The starting design is a 65-residue helical minibinder that lays its first two helices against a mostly helical site on its target, a DUF4142 domain-containing protein from Sphingomonas sp. SRS2.

Target sequence: MHARFPLLIVGSMAAAAFAQSPRTTATDYIASAGASDLYEKTSSELVLKDAGNEGVRDFANMMIRDHSNTTQQVKTAATSAGLQVPPPKLMPKHKAMIDKLEKSSGAAREKLYIQQQLVAHQEALALHSGYAKGGDTPALKQVAAGAVPVIQQHLDLVKRLHSGAK

Starting binder sequence: MSPISLFENALAKNDEAFDRLQEFFADVDDDDPAEFARKLERLFREVSGEMSPDDAARIRAALAQ

A model of the two together, with the target as the first chain:
């Protein structure tokens, strides 16, 4: 019985929907994924106003397309599970990041955008992979699992842009 | 919650510290988990004085894992 306390923490991972992983609710995932995607679309639309670097422009268009797709996939899965999907809202950190982009321009804006994208995609990778492993709603776990390779591809691309911009 | 999110939440109201945080995580391209953990520990020591005791405790607990 006493040896089961450590094993219950680890050994209960075999239990499907009742795993002992850190709990992540669908409501929290929907809000976080929506906020993340909205930041990506908003920041990418902003950088496209004056980005001259074609790699940055291509990346920004990809962000708008792919993060719009993820938002729709989350909405479809959440609705199919009987969940409410409120309009996405930027978090305070996202508003601060957008403000900094607005106050920049040209090559400085492109550099700041790339820096923000590196951090945001590391966070998005943790968000989606975490929900895929420990989420509470099967339909949303499937969306999260499908998003992981997309986010990884984005992260690999922006790392190359970052290396080229140095 | 990821390490990045924990630090961002803790420093959200300190604009200069938040910028340093963004630069740190943007420049950390480290495939070595042990080296990444050491860099996180150093970052925490540098910025923990600029966050609430509750946030610092949360990050310290996360880094101990």
């Amino acid at each position: 019985m006493h040896a089961r306390f450590p094993l219950l923490i680890v050994g209960s991972m075999a239990a499907a929907a009742f795993a002992q992983s850190p709990r992540t609710t669908a409501t929290d995932y929907i809000a976080s994924a929506g906020a993340s995607d909205l930041y990506e679309k908003t920041s990418s639309e902003l950088v496209l106003k004056d980005a001259g670097n074609e790699g940055v422009r291509d990346f920004a268009n990809m962000m708008i397309r792919d993060h719009s797709n993820t938002t729709q996939q989350v909405k479809t899965a959440a609705t199919s599970a009987g969940l409410q999907v409120p309009p996405p809202k930027l978090m305070p950190k996202h508003k601060a990041m957008i403000d900094k982009l607005e106050k920049s321009s040209g090559a400085a804006r492109e550099k700041l955008y790339i820096q923000q994208q590196l951090v945001a995609h590391q966070e998005a990778l943790a968000l989606h992979s975490g929900y895929a492993k420990g989420g509470d709603t099967p339909a949303l776990k499937q969306v999260a699992a499908g998003a992981v390779p997309v986010i990884q591809q984005h992260l690999d691309l922006v790392k190359r842009l970052h290396s080229g911009a140095k | 919650m990821s390490p990045i999110s924990l630090f961002e939440n803790a420093l959200a109201k300190n604009d200069e510290a938040f910028d340093r945080l963004q630069e740190f995580f943007a420049d950390v391209d480290d495939d070595d988990p042990a080296e990444f953990a050491r860099k996180l520990e150093r970052l925490f020591r540098e910025v923990s004085g600029e966050m609430s005791p509750d946030d610092a405790a949360r990050i310290r607990a996360a880094l101990a894992q």

From the binder's first helix, I4, S5 and E8 reach the target's Q122, E123 and K93. Along its second, D15 and D19 form salt bridges with target K100, while F18, Q22, F25 and A26 cover a stretch that includes target M97, L118 and V119. All structures and binding effects here are predicted, and none should be taken as an experimental result. Each mutant is made from, and compared with, the best design so far, called the template.

## Proline in the second helix

Binder A17 has no lasting contact with the target. What happens if we change A to P at position 17?

The modelled interaction gets much weaker, and the mutant has no reliable placement. Proline lacks the backbone NH that a helix uses for hydrogen bonding, so it probably distorts the helix carrying much of the interface.

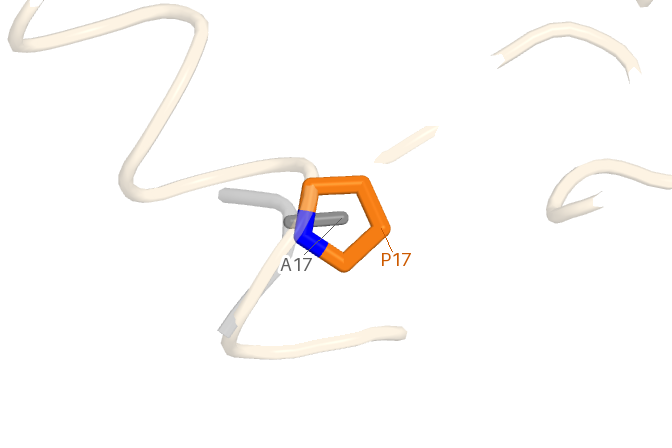
A to P at binder position 17, overlaid on the template's pose, with the old side chain gray and the new one orange; target residues, blue in these close-ups, are too distant to appear. Dashes in these pictures mark polar contacts in a single prediction; the text goes by what most predictions agree on, which may be fewer bonds.

## Two hydrophobic exchanges

Binder I4 rests against target Q122 and E123, and binder F18 against target K93 and M97. Can we change I to L at position 4 and F to I at position 18?

The pair is computed to be highly unfavorable, leaving the binding pose uncertain. Both positions stay hydrophobic, which suggests that shape matters, though we cannot say at which.

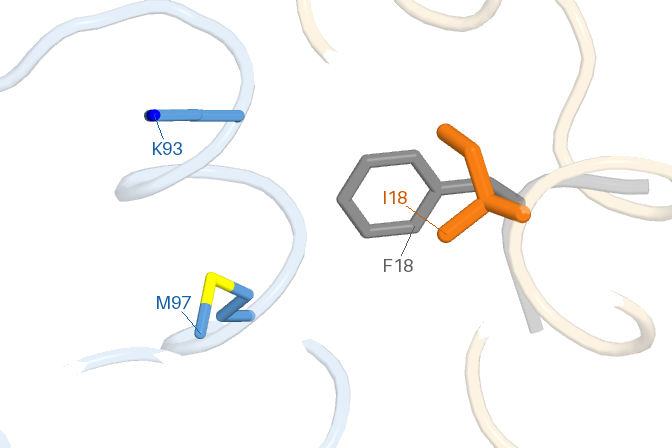
F to I at binder position 18, overlaid on the template's pose, with target K93 and M97.

## Trading polarity

Binder F18 lies on target K93 and M97, and binder Q22 on target V119. What if we change F to Q at position 18 and Q to V at position 22?

The modelled interaction weakens sharply, and no convincing pose emerges. Losing the ring may cost packing, and valine is shorter and less suited to a helix than glutamine. Either could be responsible.

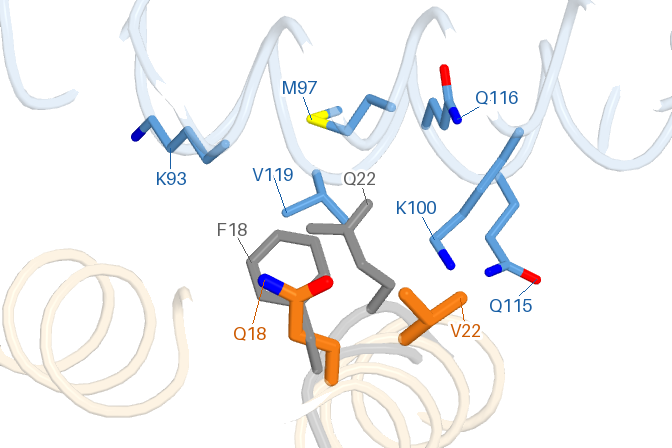
F to Q at binder position 18 and Q to V at 22, overlaid on the template's pose, with target K93, M97, K100, Q115, Q116 and V119.

## Two glutamates

Binder E8 packs and forms a salt bridge with target K93, while sitting near the like charge of target E123. Binder E23 only grazes target Q115. How does the design take E to D at position 8 with E to K at position 23?

These changes are computed to be very unfavorable, and the binder finds no dependable position. Aspartate keeps the charge but may lack the reach, although the charge reversal at 23 could also contribute.

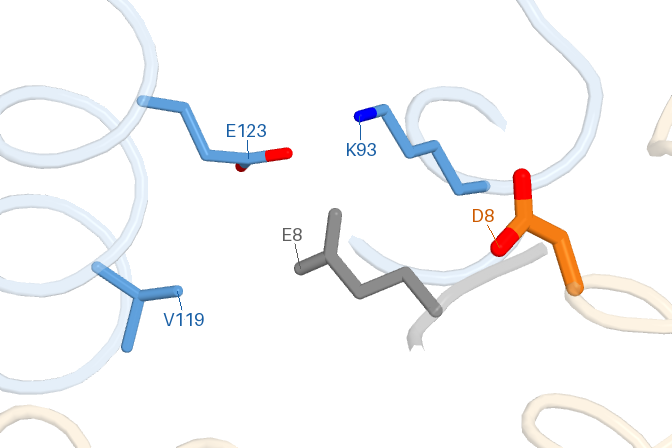
E to D at binder position 8, overlaid on the template's pose, with target K93, V119 and E123.

## Histidine at position 4

Binder I4 touches target Q122 and E123. Would a ring capable of hydrogen bonding, I to H at position 4, suit these polar neighbors?

The modelled interaction becomes far weaker, with no trustworthy pose. Isoleucine may fit against the carbon portions of those side chains in a way a flat ring cannot.

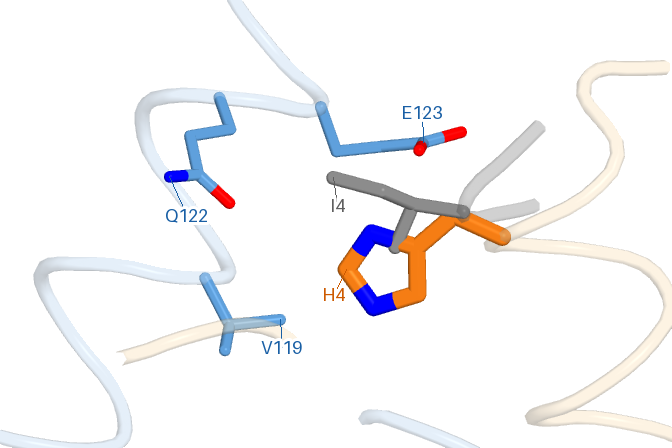
I to H at binder position 4, with target V119, Q122 and E123.

## Alanine at position 8

Binder E8 is attracted to target K93 but lies close to the negative target E123. What is the balance if we change E to A at position 8?

It is computed to be strongly unfavorable, and the pose becomes uncertain. Alanine removes the repulsion, but also the salt bridge and most of the packing surface, apparently with nothing to replace them.

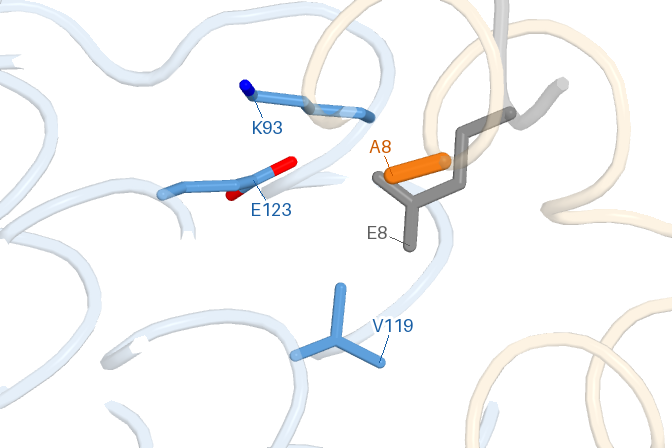
E to A at binder position 8, with target K93, V119 and E123.

## Both interface phenylalanines

Binder F18 contacts target K93 and M97. Binder F25 lies on target V119 and makes a backbone hydrogen bond to target Q122. What follows from F to D at position 18 and F to I at position 25?

A much weaker modelled interaction follows, without a well-defined pose. Putting a charge against methionine and shrinking the cover over valine are both plausible costs, and this mutant cannot separate them.

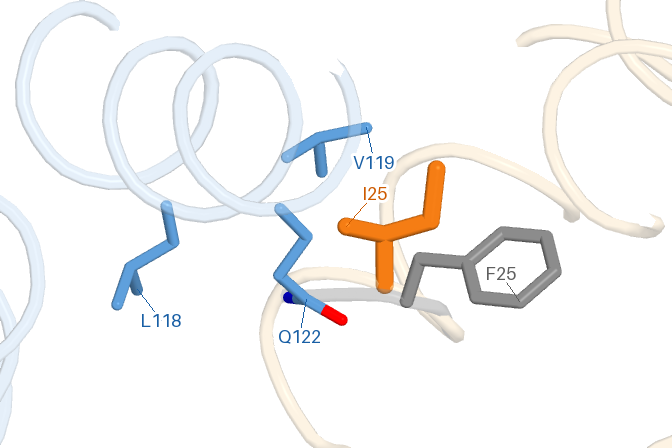
F to I at binder position 25, overlaid on the template's pose, with target L118, V119 and Q122.

## The start of the first helix

Binder P3 makes no consistent contact with the target. Does it matter if we change P to V at position 3?

It does: the modelled interaction gets stronger, and this mutant becomes the template. V3 has no consistent contact either, so the contacts do not explain the gain.

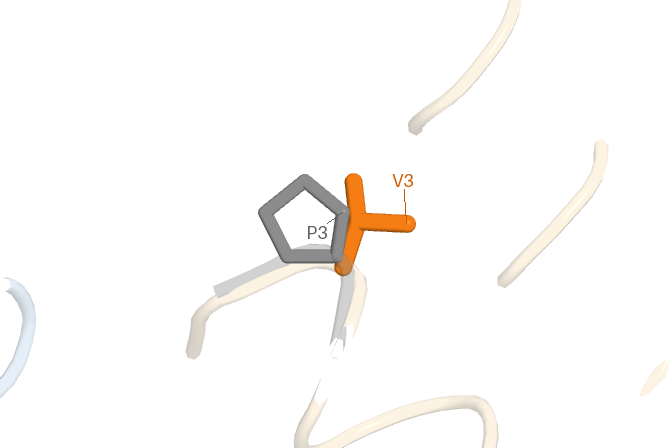
P to V at binder position 3, with no target residue near enough to draw.

## Phenylalanine at position 4

Binder I4 still sits on target Q122 and E123. Is there room for a larger hydrophobic group, I to F at position 4?

The change is computed to be highly unfavorable, and the binder cannot be placed with confidence. As with histidine, a ring seems a poor match for this spot.

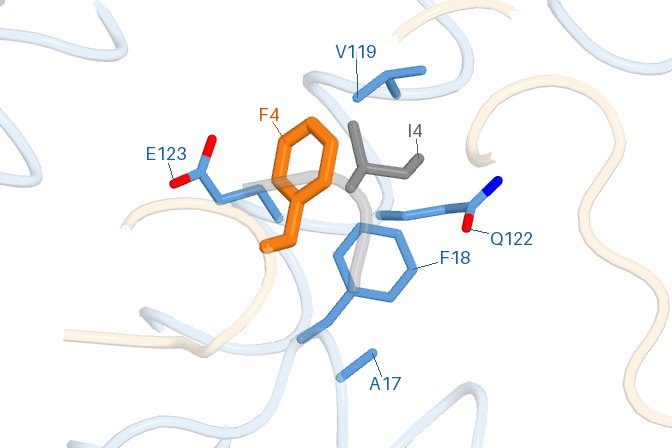
I to F at binder position 4, with the target's A17, F18, V119, Q122 and E123.

## Position 29 in the loop

Binder D29, in the loop after the second helix, has no stable target contact. What do we get from D to V at position 29?

We get a stronger modelled interaction and a new template. The pose shifts, and V29 packs against target L118, Q122 and K159. Binder D30 gains a salt bridge to target K159, while binder D27 loses its hydrogen bond to target H162. Valine probably gives the loop a nonpolar foothold that aspartate could not.

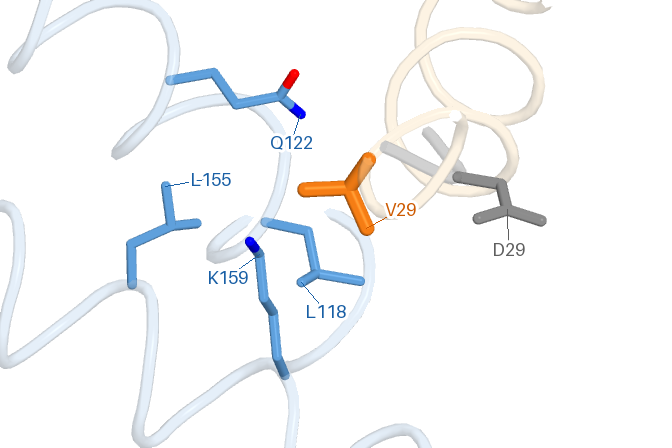
D to V at binder position 29, with the old binder overlaid on the new pose, and target L118, Q122, L155 and K159.

## Position 30 in the loop

Binder D30 now packs against target K159 and pairs with its charge. How does a neutral residue fare, D to T at position 30?

The modelled interaction gets far weaker. T30 keeps no regular target contact, the binder moves, and its F25 loses the backbone hydrogen bond to target Q122. The salt bridge likely helps hold this end in place.

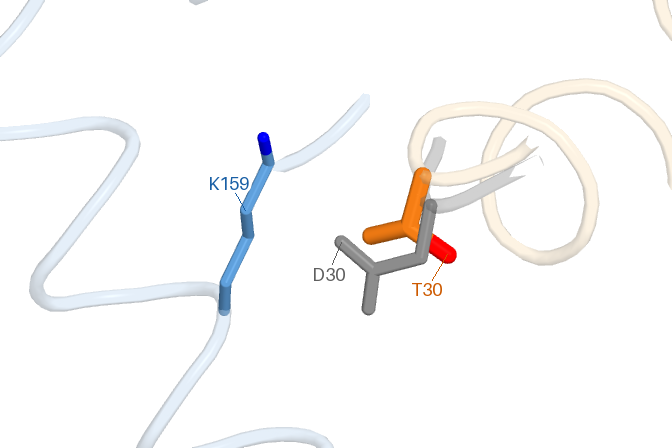
D to T at binder position 30, with target K159.

## Position 4 revisited

With V29 in the template, binder I4 continues to touch target Q122 and E123. What does I to F at position 4 do in this setting?

Again it is computed to be very unfavorable, with no reliable pose. The added loop contacts apparently cannot offset a poor fit in the first helix.

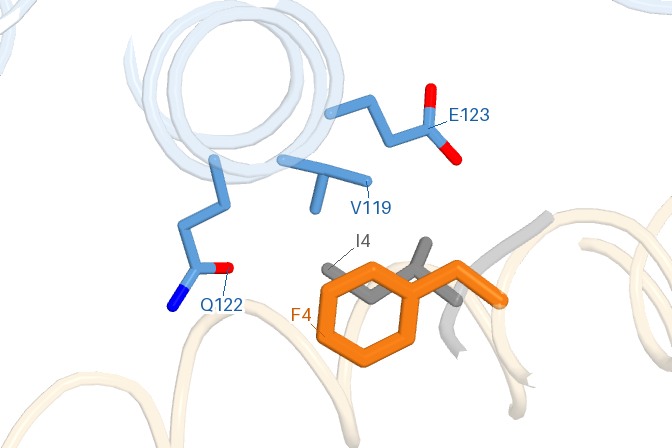
I to F at binder position 4, with target V119, Q122 and E123.

## Methionine at position 22

Binder Q22 leans on the hydrophobic target V119. What happens with Q to M at position 22?

The modelled interaction is much weaker, and the pose is left in doubt. Methionine looks like a reasonable partner for valine, and the contacts offer no explanation.

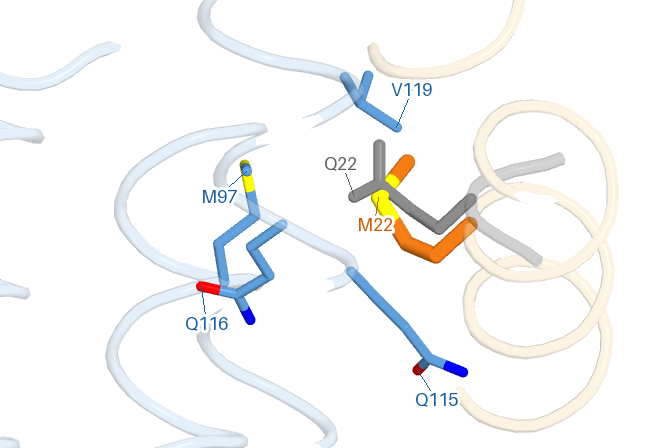
Q to M at binder position 22, with target M97, Q115, Q116 and V119.

## The first and third helices

Binder S5 hydrogen-bonds to target E123, while binder F36, in the third helix, has no persistent target contact. What comes of S to D at position 5 and F to W at position 36?

Together they are computed to be strongly unfavorable. D5 gains a salt bridge to target K93 but sits near the negative target E123, and W36 just brushes target Q122. Trading a hydrogen bond for repulsion may be the cost, though the tryptophan could also disturb the binder's fold.

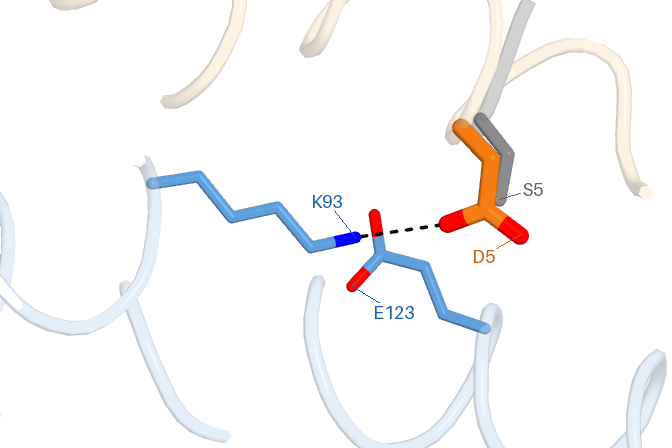
S to D at binder position 5, with target K93 and E123.

## Two methionines

Binder E8 still pairs with target K93 near target E123, and binder Q22 still touches target V119. What if we change E to M at position 8 and Q to M at position 22?

The modelled interaction gets stronger, and both changes enter the template. In a shifted pose, M8 packs on target K93, M97 and V119, and M22 on target M97, Q116 and V119. Binder A12 meets target P92 and K93, and binder S5 packs on target E123, while binder A26 leaves target Q115.

The methionines seem to share one hydrophobic patch, with M8 also removing a charge repulsion. M22 alone was computed to be very unfavorable, so its effect depends on position 8. M8 is untested alone, so the credit belongs to the pair.

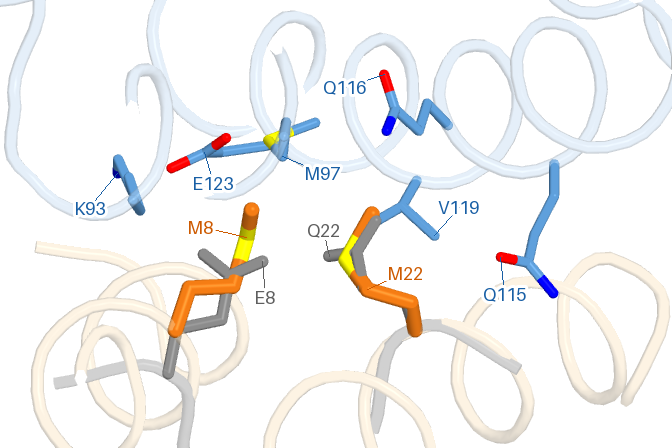
E to M at binder position 8 and Q to M at 22, with target K93, M97, Q115, Q116, V119 and E123.

## Tyrosine at position 18

Binder F18 now lies across target K93, A96 and M97. What is the effect of one added hydroxyl, F to Y at position 18?

The modelled interaction weakens greatly. Y18 packs on target K100 instead, and the pose shifts. Binder S2 and S5 gain hydrogen bonds to target E123 and K93, but packing is lost between binder I4 and target Q122, and between binder M8 and target K93. The original site probably has no good place for a hydroxyl.

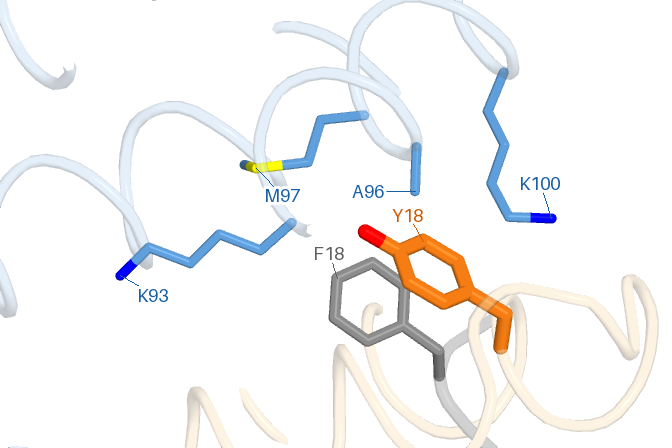
F to Y at binder position 18, with target K93, A96, M97 and K100.

## Phenylalanine at position 8

Binder M8 spans target K93, M97 and V119. How does a ring compare, M to F at position 8?

The change is computed to be unfavorable, though less so than the preceding one. F8 keeps target K93 and V119 but misses M97. As the binder moves, its A12 loses target P92 and K93, although its S2 gains a hydrogen bond to target E123. Methionine's long, flexible chain likely fits better than a rigid ring.

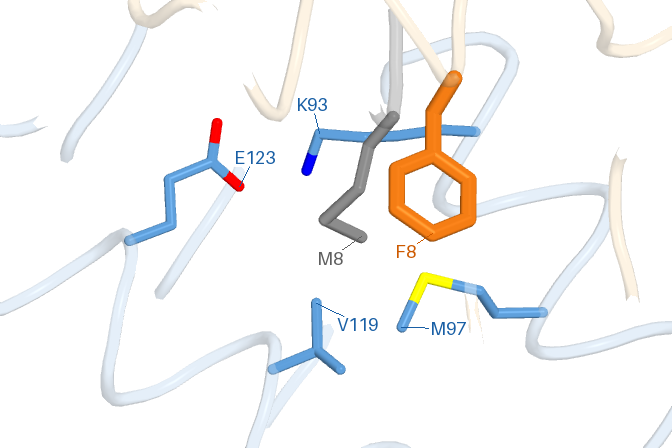
M to F at binder position 8, with target K93, M97, V119 and E123.

## Tyrosine at position 22

Binder M22 touches target M97, Q116 and V119. What about M to Y at position 22?

The modelled interaction is essentially unchanged, and the template keeps M22. Y22 packs on target L112, Q115, Q116 and V119 and hydrogen-bonds to Q116. In the shifted pose, however, binder D15 loses its salt bridge to target K100, and binder F18 loses target K93 and A96. Gains and losses appear to cancel.

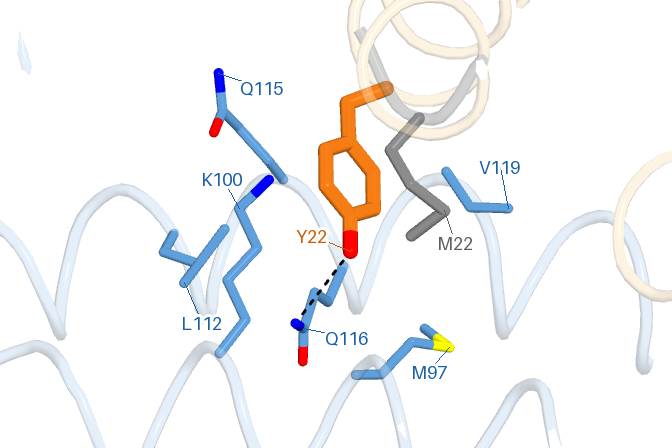
M to Y at binder position 22, with target M97, K100, L112, Q115, Q116 and V119.

## What does this target want?

The best design carries P to V at position 3, E to M at 8, Q to M at 22 and D to V at 29. Its modelled interaction is far stronger than the starting design's, and its interface is predicted with confidence.

Final binder sequence: MSVISLFMNALAKNDEAFDRLMEFFADVVDDDPAEFARKLERLFREVSGEMSPDDAARIRAALAQ

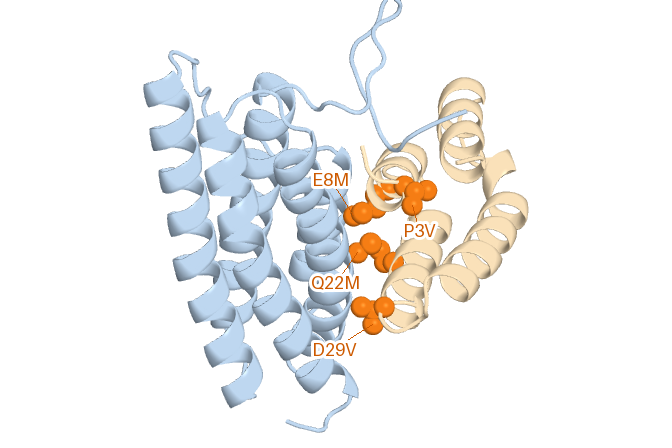
The final complex, with the target pale blue, the binder pale orange and the side chains that differ from the start as orange spheres.

The predictions favor a hydrophobic center over target M97 and V119: flexible methionines together at binder positions 8 and 22, flanked by F18 and F25. Tyrosine is tolerated at 22 in the presence of M8, while F25 was never tested alone.

At one end, they favor the binder's branched I4 against target Q122, with V3 beside it and the small, neutral S5 hydrogen-bonding to target E123. At the other, they favor nonpolar V29 against target Q122 and K159, with acidic D30 paired to that lysine. Binder D15 and D19 form salt bridges with target K100, though neither was varied.

The predictions argue against rings at binder position 4, a short side chain or phenylalanine at 8, tyrosine at 18, proline within the second helix, removing the charge at 30, and methionine at 22 while position 8 is still glutamate.